# Nanobody design against a Fic protein

The target is the filamentation induced by cAMP protein Fic from Betaproteobacteria, possibly a single domain of it.

Target sequence: MLAKAGFWQRWAGTPMNARQIKLLNRLLDGFAGQLTSGKWAAIAKCSSDTALRDIHELLQRGVLVKRDAGGRSTSYALASPTSGLEVP

Starting nanobody, numbered sequentially along the chain: QVQLQESGGGLVQPGGSLRLSCAASGSPISIYAMGWYRQDPGKGRELVALIDTDGEAYYAGSVKGRFTISRDNAKNTVYLEMSSLKPEDTAVYYCNAEYDRYPYGYENFWGQGTQVTVSS

Co-folded model of the target and the binder:
């Protein structure tokens, strides 16, 4: 819970749409599985193309990181809880 | 370790219903995100439905309103209630269990699959 508040405080100045906010909150609440674009689309109730755009925006801004899936399904996770001065 | 065994597949007419079951053994499913995937020959597996540890369920757009995923942690079993079945729902259906605490660990288990065929 404190980590969730700190996350939103850190990213308060970053524009995000409602789908992105919903998915990030789901990750912060402890989603047990790996988050893929297909799961993103299902959770956000959007198309696969929309899900990929949402994800790519968050990757570009450093909110998400791409996980090493060994060349299989790509998955995503919250970027490390680091200070604003650290680079990924 | 978790072993998953699907059951309940079969041949059904369009508009019909089936209930798939996924019995787990080896470990309690309570910590796992559980899901159903399906696969046509020559294609990759696609997500059908998933249910997280808190009971929140999510669906692929193609099945929303027709399929319901549920979990019964006391019976160590996950279900997929399928209604208003269409020929395009024909596939092998796989149960999946995931536990991901990135970066500390990841567990991923699959069943052997159960065939669902929707045809006249």
């Amino acid at each position: 819970m404190l980590a969730k508040a700190g996350f939103w405080q850190r990213w308060a100045g970053t524009p995000m749409n409602a789908r992105q906010i919903k998915l990030l909150n789901r990750l912060l609440d402890g989603f047990a599985g790996q988050l893929t674009s297909g799961k993103w689309a299902a959770i956000a109730k959007c198309s696969s193309d929309t899900a990929l755009r949402d994800i790519h925006e968050l990757l570009q801004r450093g909110v998400l990181v791409k996980r090493d899936a060994g060349g299989r399904s790509t998955s995503y996770a919250l970027a490390s809880p680091t200070s604003g001065l650290e680079v990924p | 370790q978790v072993q998953l065994q699907e059951s309940g597949g079969g041949l059904v007419q369009p508009g019909g219903s089936l209930r798939l079951s996924c019995a787990a053994s080896g470990s309690p499913i309570s910590i796992y995100a559980m899901g159903w995937y399906r696969q046509d020959p020559g294609k990759g597996r696609e997500l059908v439905a998933l249910i997280d540890t808190d009971g929140e369920a999510y669906y692929a757009g193609s099945v929303k309103g027709r399929f319901t995923i549920s979990r019964d942690n006391a019976k160590n079993t996950v279900y997929l209630e399928m209604s208003s079945l269409k020929p395009e729902d024909t596939a092998v259906y796989y149960c999946n269990a995931e536990y991901d605490r990135y970066p500390y660990g990841y567990e991923n288990f699959w069943g052997q699959g159960t065939q669902v065929t929707v045809s006249s």

Every structure and every effect on binding described here was predicted by computer, and none was measured.

Design 1. The starting nanobody served as the template. The change was Y106R, in CDR3, where the tyrosine lay against target Q34. The design ranked far lower, and no reliable binding pose emerged. Arginine probably made a poor substitute for the flat ring, and it brought positive charge to a surface already carrying target K39 and R67.

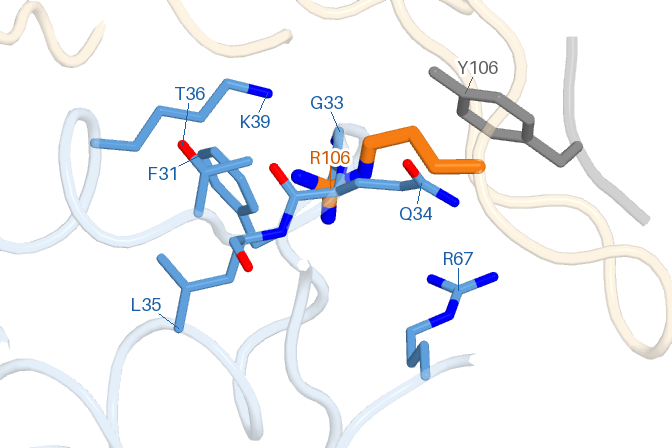
Y106R overlaid on the template's pose near target Q34, K39 and R67, with the old side chain in gray, the new one in orange and target residues in blue. Dashes in these pictures mark polar contacts in a single prediction; the discussion ignores those that don't recur across predictions.

Design 2. E98N altered a CDR3 glutamate that packed against target G33, hydrogen-bonded to the backbone of target Q34 and formed a salt bridge with target K39. The change was predicted to weaken binding greatly, and the nanobody's placement became uncertain. Asparagine can form hydrogen bonds but has no charge, so loss of the salt bridge was a likely cause.

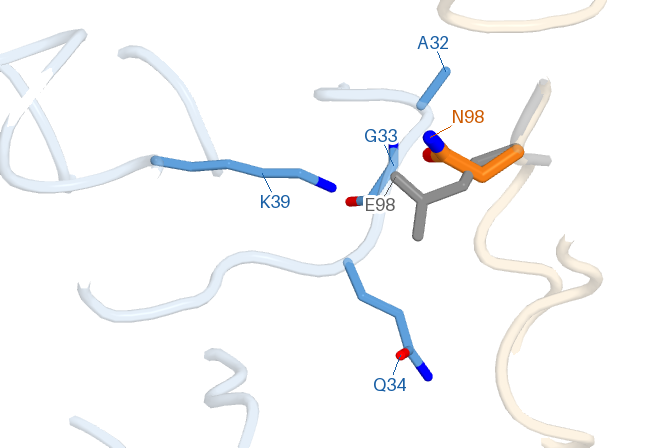
E98N overlaid on the template's pose, with target G33, Q34 and K39.

Design 3. A33V/L50Y/Y58F/Y99E involved all three CDRs. A33 in CDR1 rested on target A32, which Y99 in CDR3 only grazed. In CDR2, L50 touched target F31 and K39, while Y58 hydrogen-bonded to target R26 and lay against target A42 and I43. The combination ranked lower and gave no dependable pose. Removing the Y58 hydroxyl or crowding positions 33 and 50 could have contributed, but the effects could not be separated.

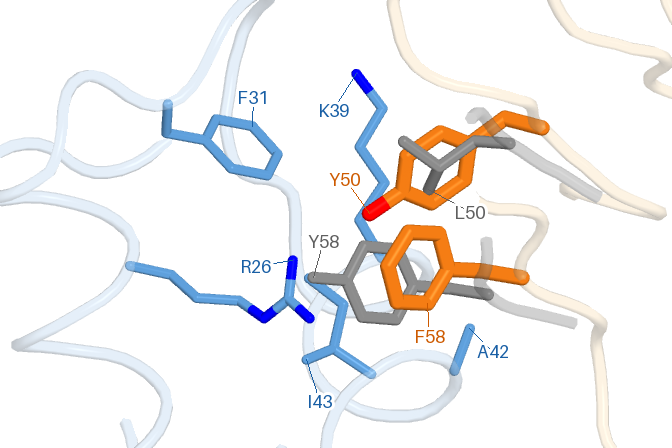
Y58F and L50Y, with target R26, F31, K39, A42 and I43.

Design 4. Y102R replaced a CDR3 tyrosine that packed against target R67 and A77. This was expected to reduce affinity. The arginine still touched target R67 but no longer A77, and repulsion between the neighboring positive charges probably outweighed the new contacts that binder E98 and Y106 made with target Q34.

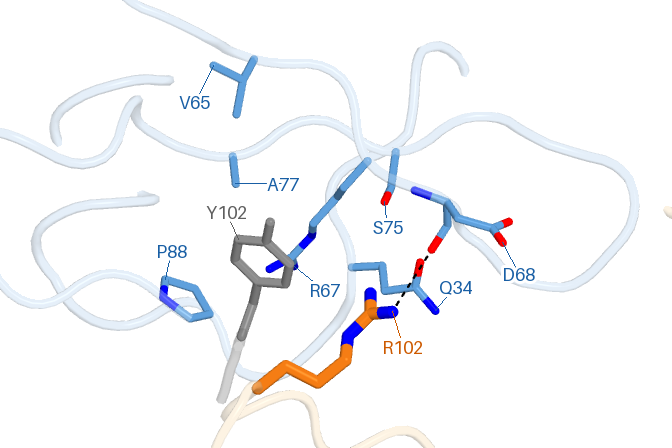
Y102R, with target R67, S75 and A77.

Design 5. In A33L/Y59N/E98R/R101K, the main contacts at stake were those of A33 with target A32 and of E98 with target G33, Q34 and K39. Y59 in CDR2 scarcely reached target A42, and R101 in CDR3 had no consistent partner. The design ranked far lower, with no trustworthy pose. Charge reversal opposite target K39 was a plausible cause, given design 2, though the other changes may have shared the blame.

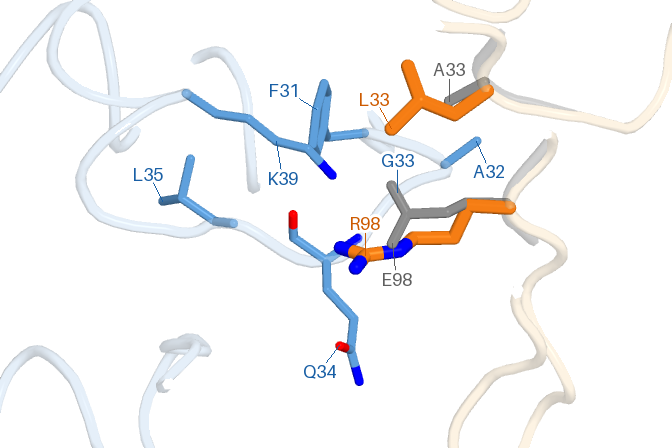
E98R and A33L overlaid on the template's pose, with target A32, G33, Q34 and K39.

Design 6. D100E/R101G/Y102R/Y106S rewrote much of CDR3. D100 made a backbone-to-backbone hydrogen bond with target A32, packed against target G33 and Q34, and formed a salt bridge with target R67. R101 lacked a steady contact, Y102 touched target R67 and A77, and Y106 touched target Q34. Binding was predicted to weaken sharply, and the pose was unresolved. Y102R had already been unfavorable alone, and the other changes may have further unsettled the loop.

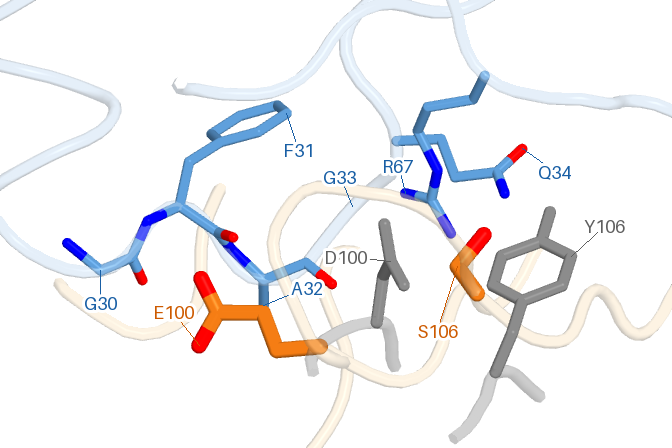
D100E and Y106S overlaid on the template's pose, with target A32, G33, Q34 and R67.

Design 7. D52E lengthened a CDR2 acid by one methylene. The aspartate packed against target R26 and F31, formed a salt bridge with R26 and hydrogen-bonded to the backbone of target A32. The design ranked higher and became the template. Glutamate kept the packing and the hydrogen bond, but the salt bridge disappeared, as did the contact of binder Y102 with target A77. These contacts did not explain the gain.

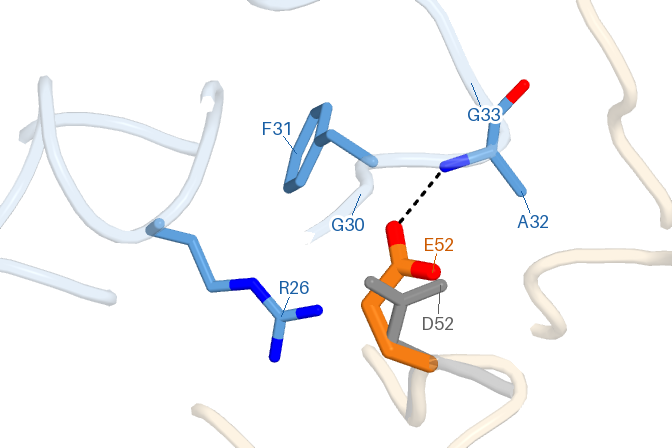
D52E, with target R26, F31 and A32.

Design 8. E98D shortened the acid that met target G33, Q34 and K39. On this template it was expected to reduce affinity greatly, and no convincing pose was found. Since the charge was preserved, the shorter side chain may have been unable to reach its partners with the surrounding residues as they stood.

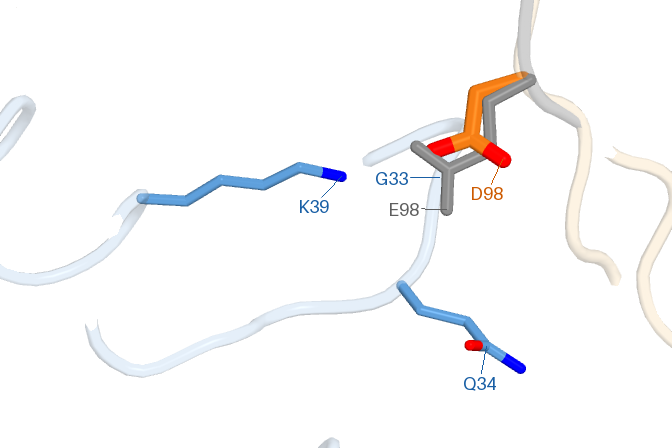
E98D overlaid on the template's pose, with target G33, Q34 and K39.

Design 9. The changes were I31R/E52D/Y99R/D100N. I31 in CDR1 brushed target A32, E52 engaged target R26, F31 and A32, Y99 now packed against target A32, and D100 lay along target A32 to Q34 while pairing with target R67. The design ranked far lower and could not be placed with confidence. It undid the gain of design 7 and neutralized the partner of target R67, either of which may have mattered.

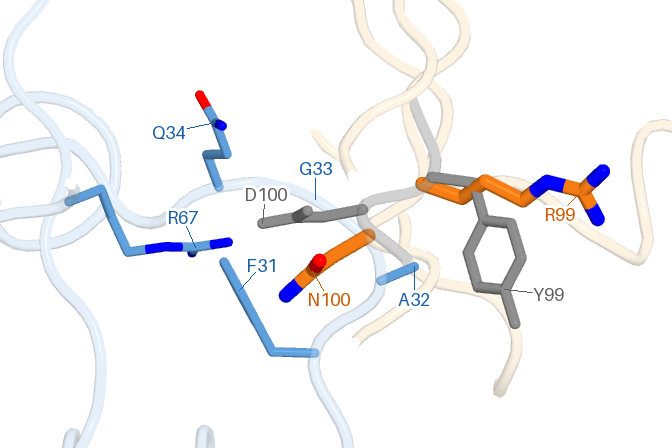
D100N and Y99R overlaid on the template's pose, with target A32, G33, Q34 and R67.

Design 10. L50R exchanged the leucine that touched target F31 and K39 for a charged residue. Much weaker binding was predicted, without a settled pose. An aromatic ring and the hydrocarbon stem of a lysine suit a nonpolar neighbor, whereas arginine would probably bury a positive charge beside that of target K39.

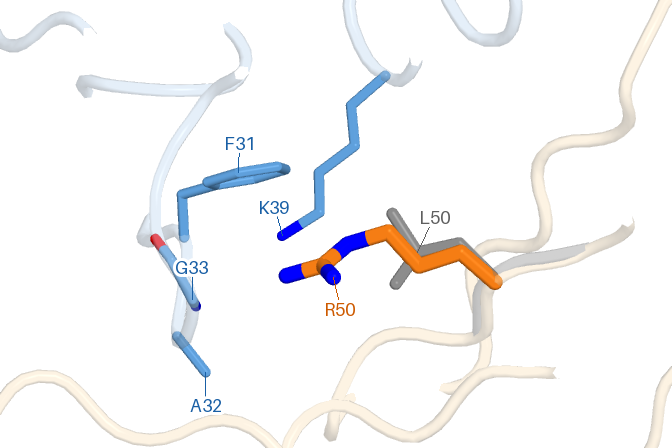
L50R overlaid on the template's pose, with target F31 and K39.

Design 11. E52D/E98D/Y99R/D100N altered the residues facing target R26 and F31 (E52), target G33, Q34 and K39 (E98), target A32 (Y99) and target A32 to Q34 and R67 (D100). It ranked far lower, again with an uncertain pose. It shared three changes with design 9, and its fourth had been unfavorable in design 8, so no single cause could be assigned.

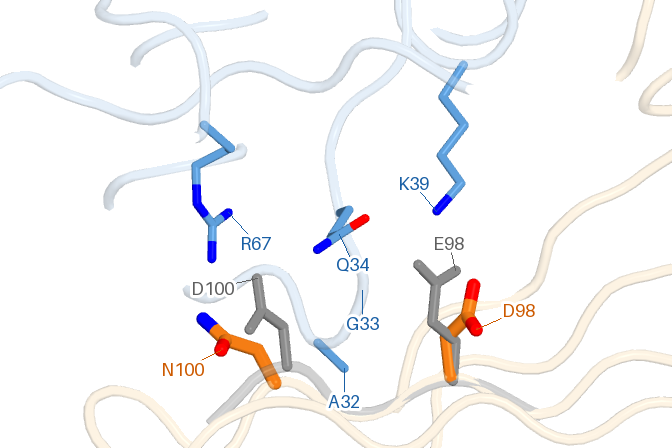
D100N and E98D overlaid on the template's pose, with target Q34, K39 and R67.

Design 12. N108D added a negative charge at a CDR3 position with no regular target contact. The ranking was essentially unchanged, and the template was retained. The aspartate found no steady partner either, which suggested that a charge this far from the target counted for little.

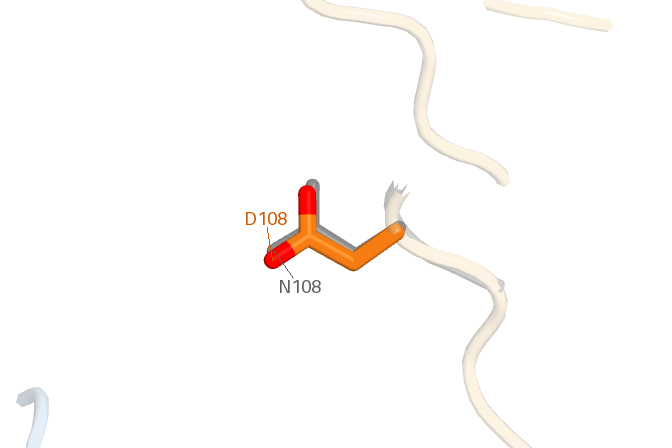
N108D, with no target residue close enough to be drawn.

Design 13. D100A removed the carboxylate from the residue that ran along target A32 to Q34 and paired with target R67. This was predicted to weaken binding severely, and no reliable pose remained. Alanine could in principle keep the backbone hydrogen bond, so the result pointed to the side chain and its salt bridge.

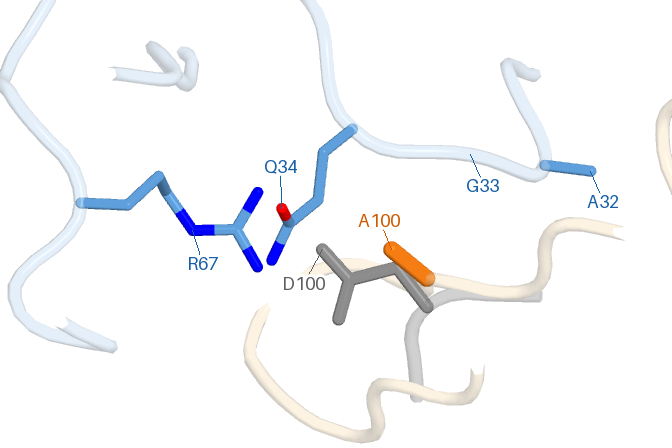
D100A overlaid on the template's pose, with target A32, G33, Q34 and R67.

Design 14. D100K reversed the charge of the same aspartate opposite target R67. The design ranked far lower, with its position on the target in doubt. Lysine would replace attraction with repulsion, although design 13 suggested that losing the acid was damaging enough.

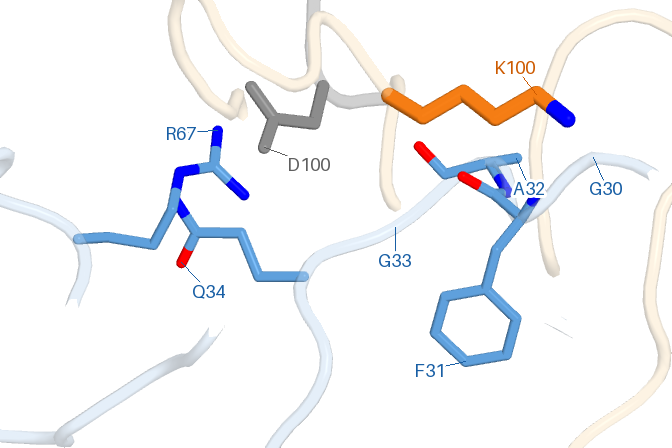
D100K overlaid on the template's pose, with target A32, Q34 and R67.

Design 15. D100Y put an aromatic ring in place of that partner of target R67. A large reduction in affinity was expected. The nanobody adopted a different pose, in which Y100 packed against target L27, F31, A77 and L78 and hydrogen-bonded to the backbones of F31 and L78. These contacts belonged to another binding arrangement and apparently did not make up for the one that aspartate supported.

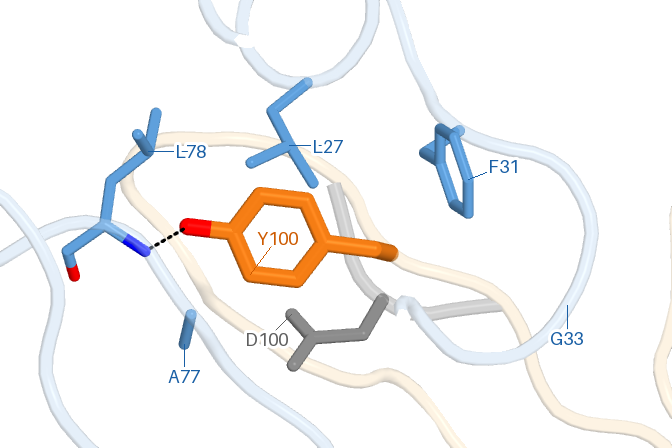
D100Y with the old binder overlaid on the new pose, showing target L27, F31, A77 and L78.

Design 16. Y58S trimmed the tyrosine that hydrogen-bonded to target R26 and lay against target A42 and I43. The design ranked far lower and yielded no credible pose. Serine retains a hydroxyl, but it was probably too short to reach the arginine or to cover the nonpolar helix surface.

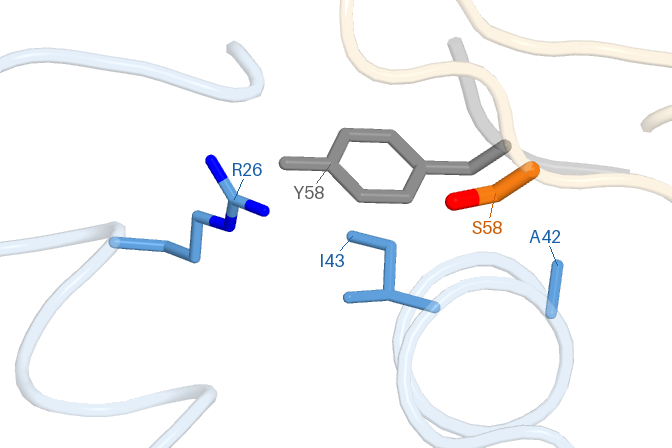
Y58S, with target R26, A42 and I43.

Design 17. L50F enlarged the residue that touched target F31 and K39. The change was predicted to strengthen binding, and this design became the template. Phenylalanine kept those contacts and also reached target I43, probably filling the nonpolar patch more completely. Nearby, binder E52 formed a salt bridge with target R26, packed against target A32 and hydrogen-bonded to the backbone of target G33, while binder D100 lost its packing with G33.

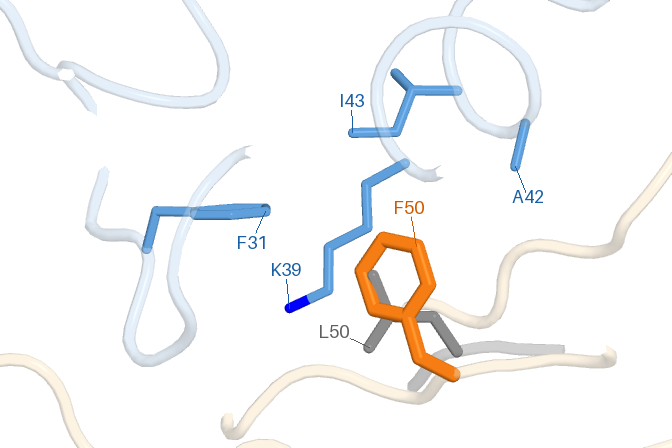
L50F, with target F31, K39 and I43.

Design 18. E98D/Y99R/P103R/N108D lay entirely within CDR3. E98 engaged target G33, Q34 and K39, Y99 just grazed target A32, and neither P103 nor N108 had a steady contact. The set was expected to enhance affinity and was carried forward as the template. D98 kept the glutamate's interactions and added packing and a further hydrogen bond with target Q34. R103 formed a salt bridge with target E86, while R99 and D108 made only glancing contacts. Binder T53, Y102 and Y106 gained contacts with target A32, R67 and A69, respectively, though binder A33 left target A32 and binder E52 lost its salt bridge. No one change could be credited. E98D had been strongly unfavorable in design 8, so F50 or the altered loop may have allowed the shorter acid to fit.

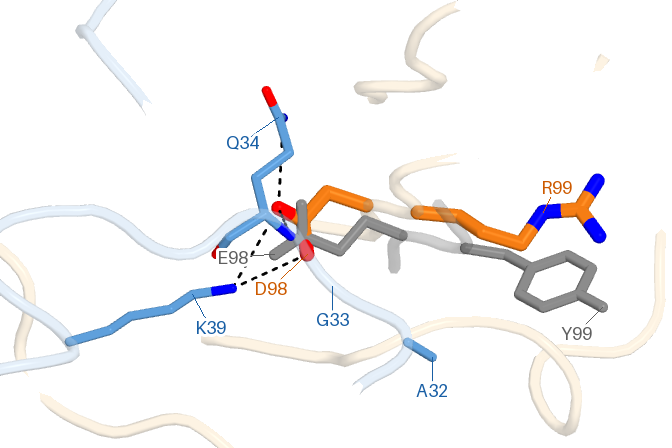
E98D and Y99R, with target A32, G33, Q34 and K39.

Design 19. E52D restored the original aspartate where glutamate packed against target R26, F31 and A32 and hydrogen-bonded to the backbones of target A32 and G33. The design ranked lower, so E52 stayed. Aspartate regained the salt bridge with target R26 and kept the bond to A32, but gave up the packing and the bond to G33. Together with design 7, this suggested that the longer side chain mattered more here than the salt bridge.

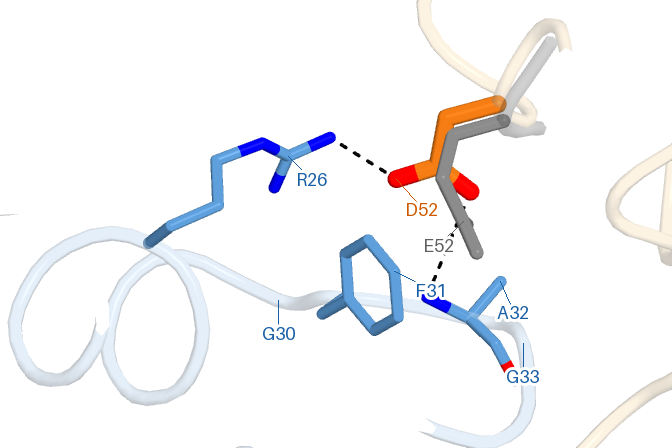
E52D, with target R26, F31, A32 and G33.

The best overall was design 18, which carried L50F/D52E/E98D/Y99R/P103R/N108D. It ranked far higher than the starting nanobody, and its interface was predicted with confidence.

Final sequence: QVQLQESGGGLVQPGGSLRLSCAASGSPISIYAMGWYRQDPGKGRELVAFIETDGEAYYAGSVKGRFTISRDNAKNTVYLEMSSLKPEDTAVYYCNADRDRYRYGYEDFWGQGTQVTVSS

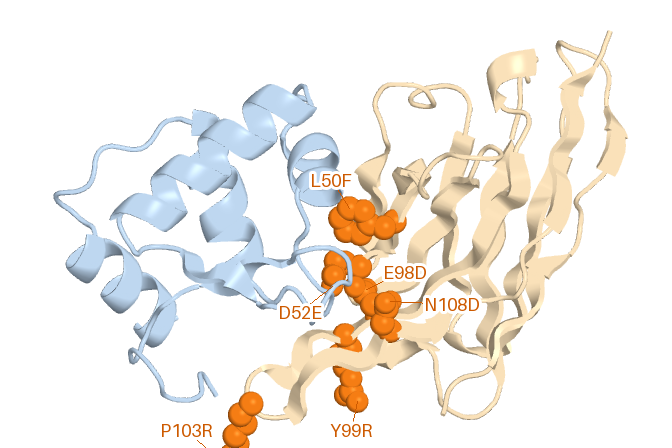
The whole final complex, with the target in pale blue, the binder in pale orange and the side chains that differ from the start as orange spheres.

The predictions favored a binder that grips the target's F31 to Q34 loop from CDR2 and CDR3 and places acids opposite the basic residues around it. In CDR2, they favored phenylalanine at position 50 against target F31, K39 and I43, glutamate at 52 reaching the loop backbone, and tyrosine at 58 spanning target R26, A42 and I43. Binder D54 paired with target R26 and framework L47 packed against target K39, although neither was varied.

In CDR3, the predictions favored aspartate at 100 opposite target R67 and an acid at 98 opposite target K39, with the acceptable length at 98 depending on the rest of the binder. Tyrosines at 102 and 106 suited the surface around target Q34, R67, A69 and A77. Arginine at 103 offered a partner for target E86, but its benefit was never isolated.

The changes to avoid, by these predictions, were removing the charge at binder position 98 or 100, shortening 52, cutting 58 down to a small residue, and placing arginine at 50, 102 or 106, close to the target's own positive charges.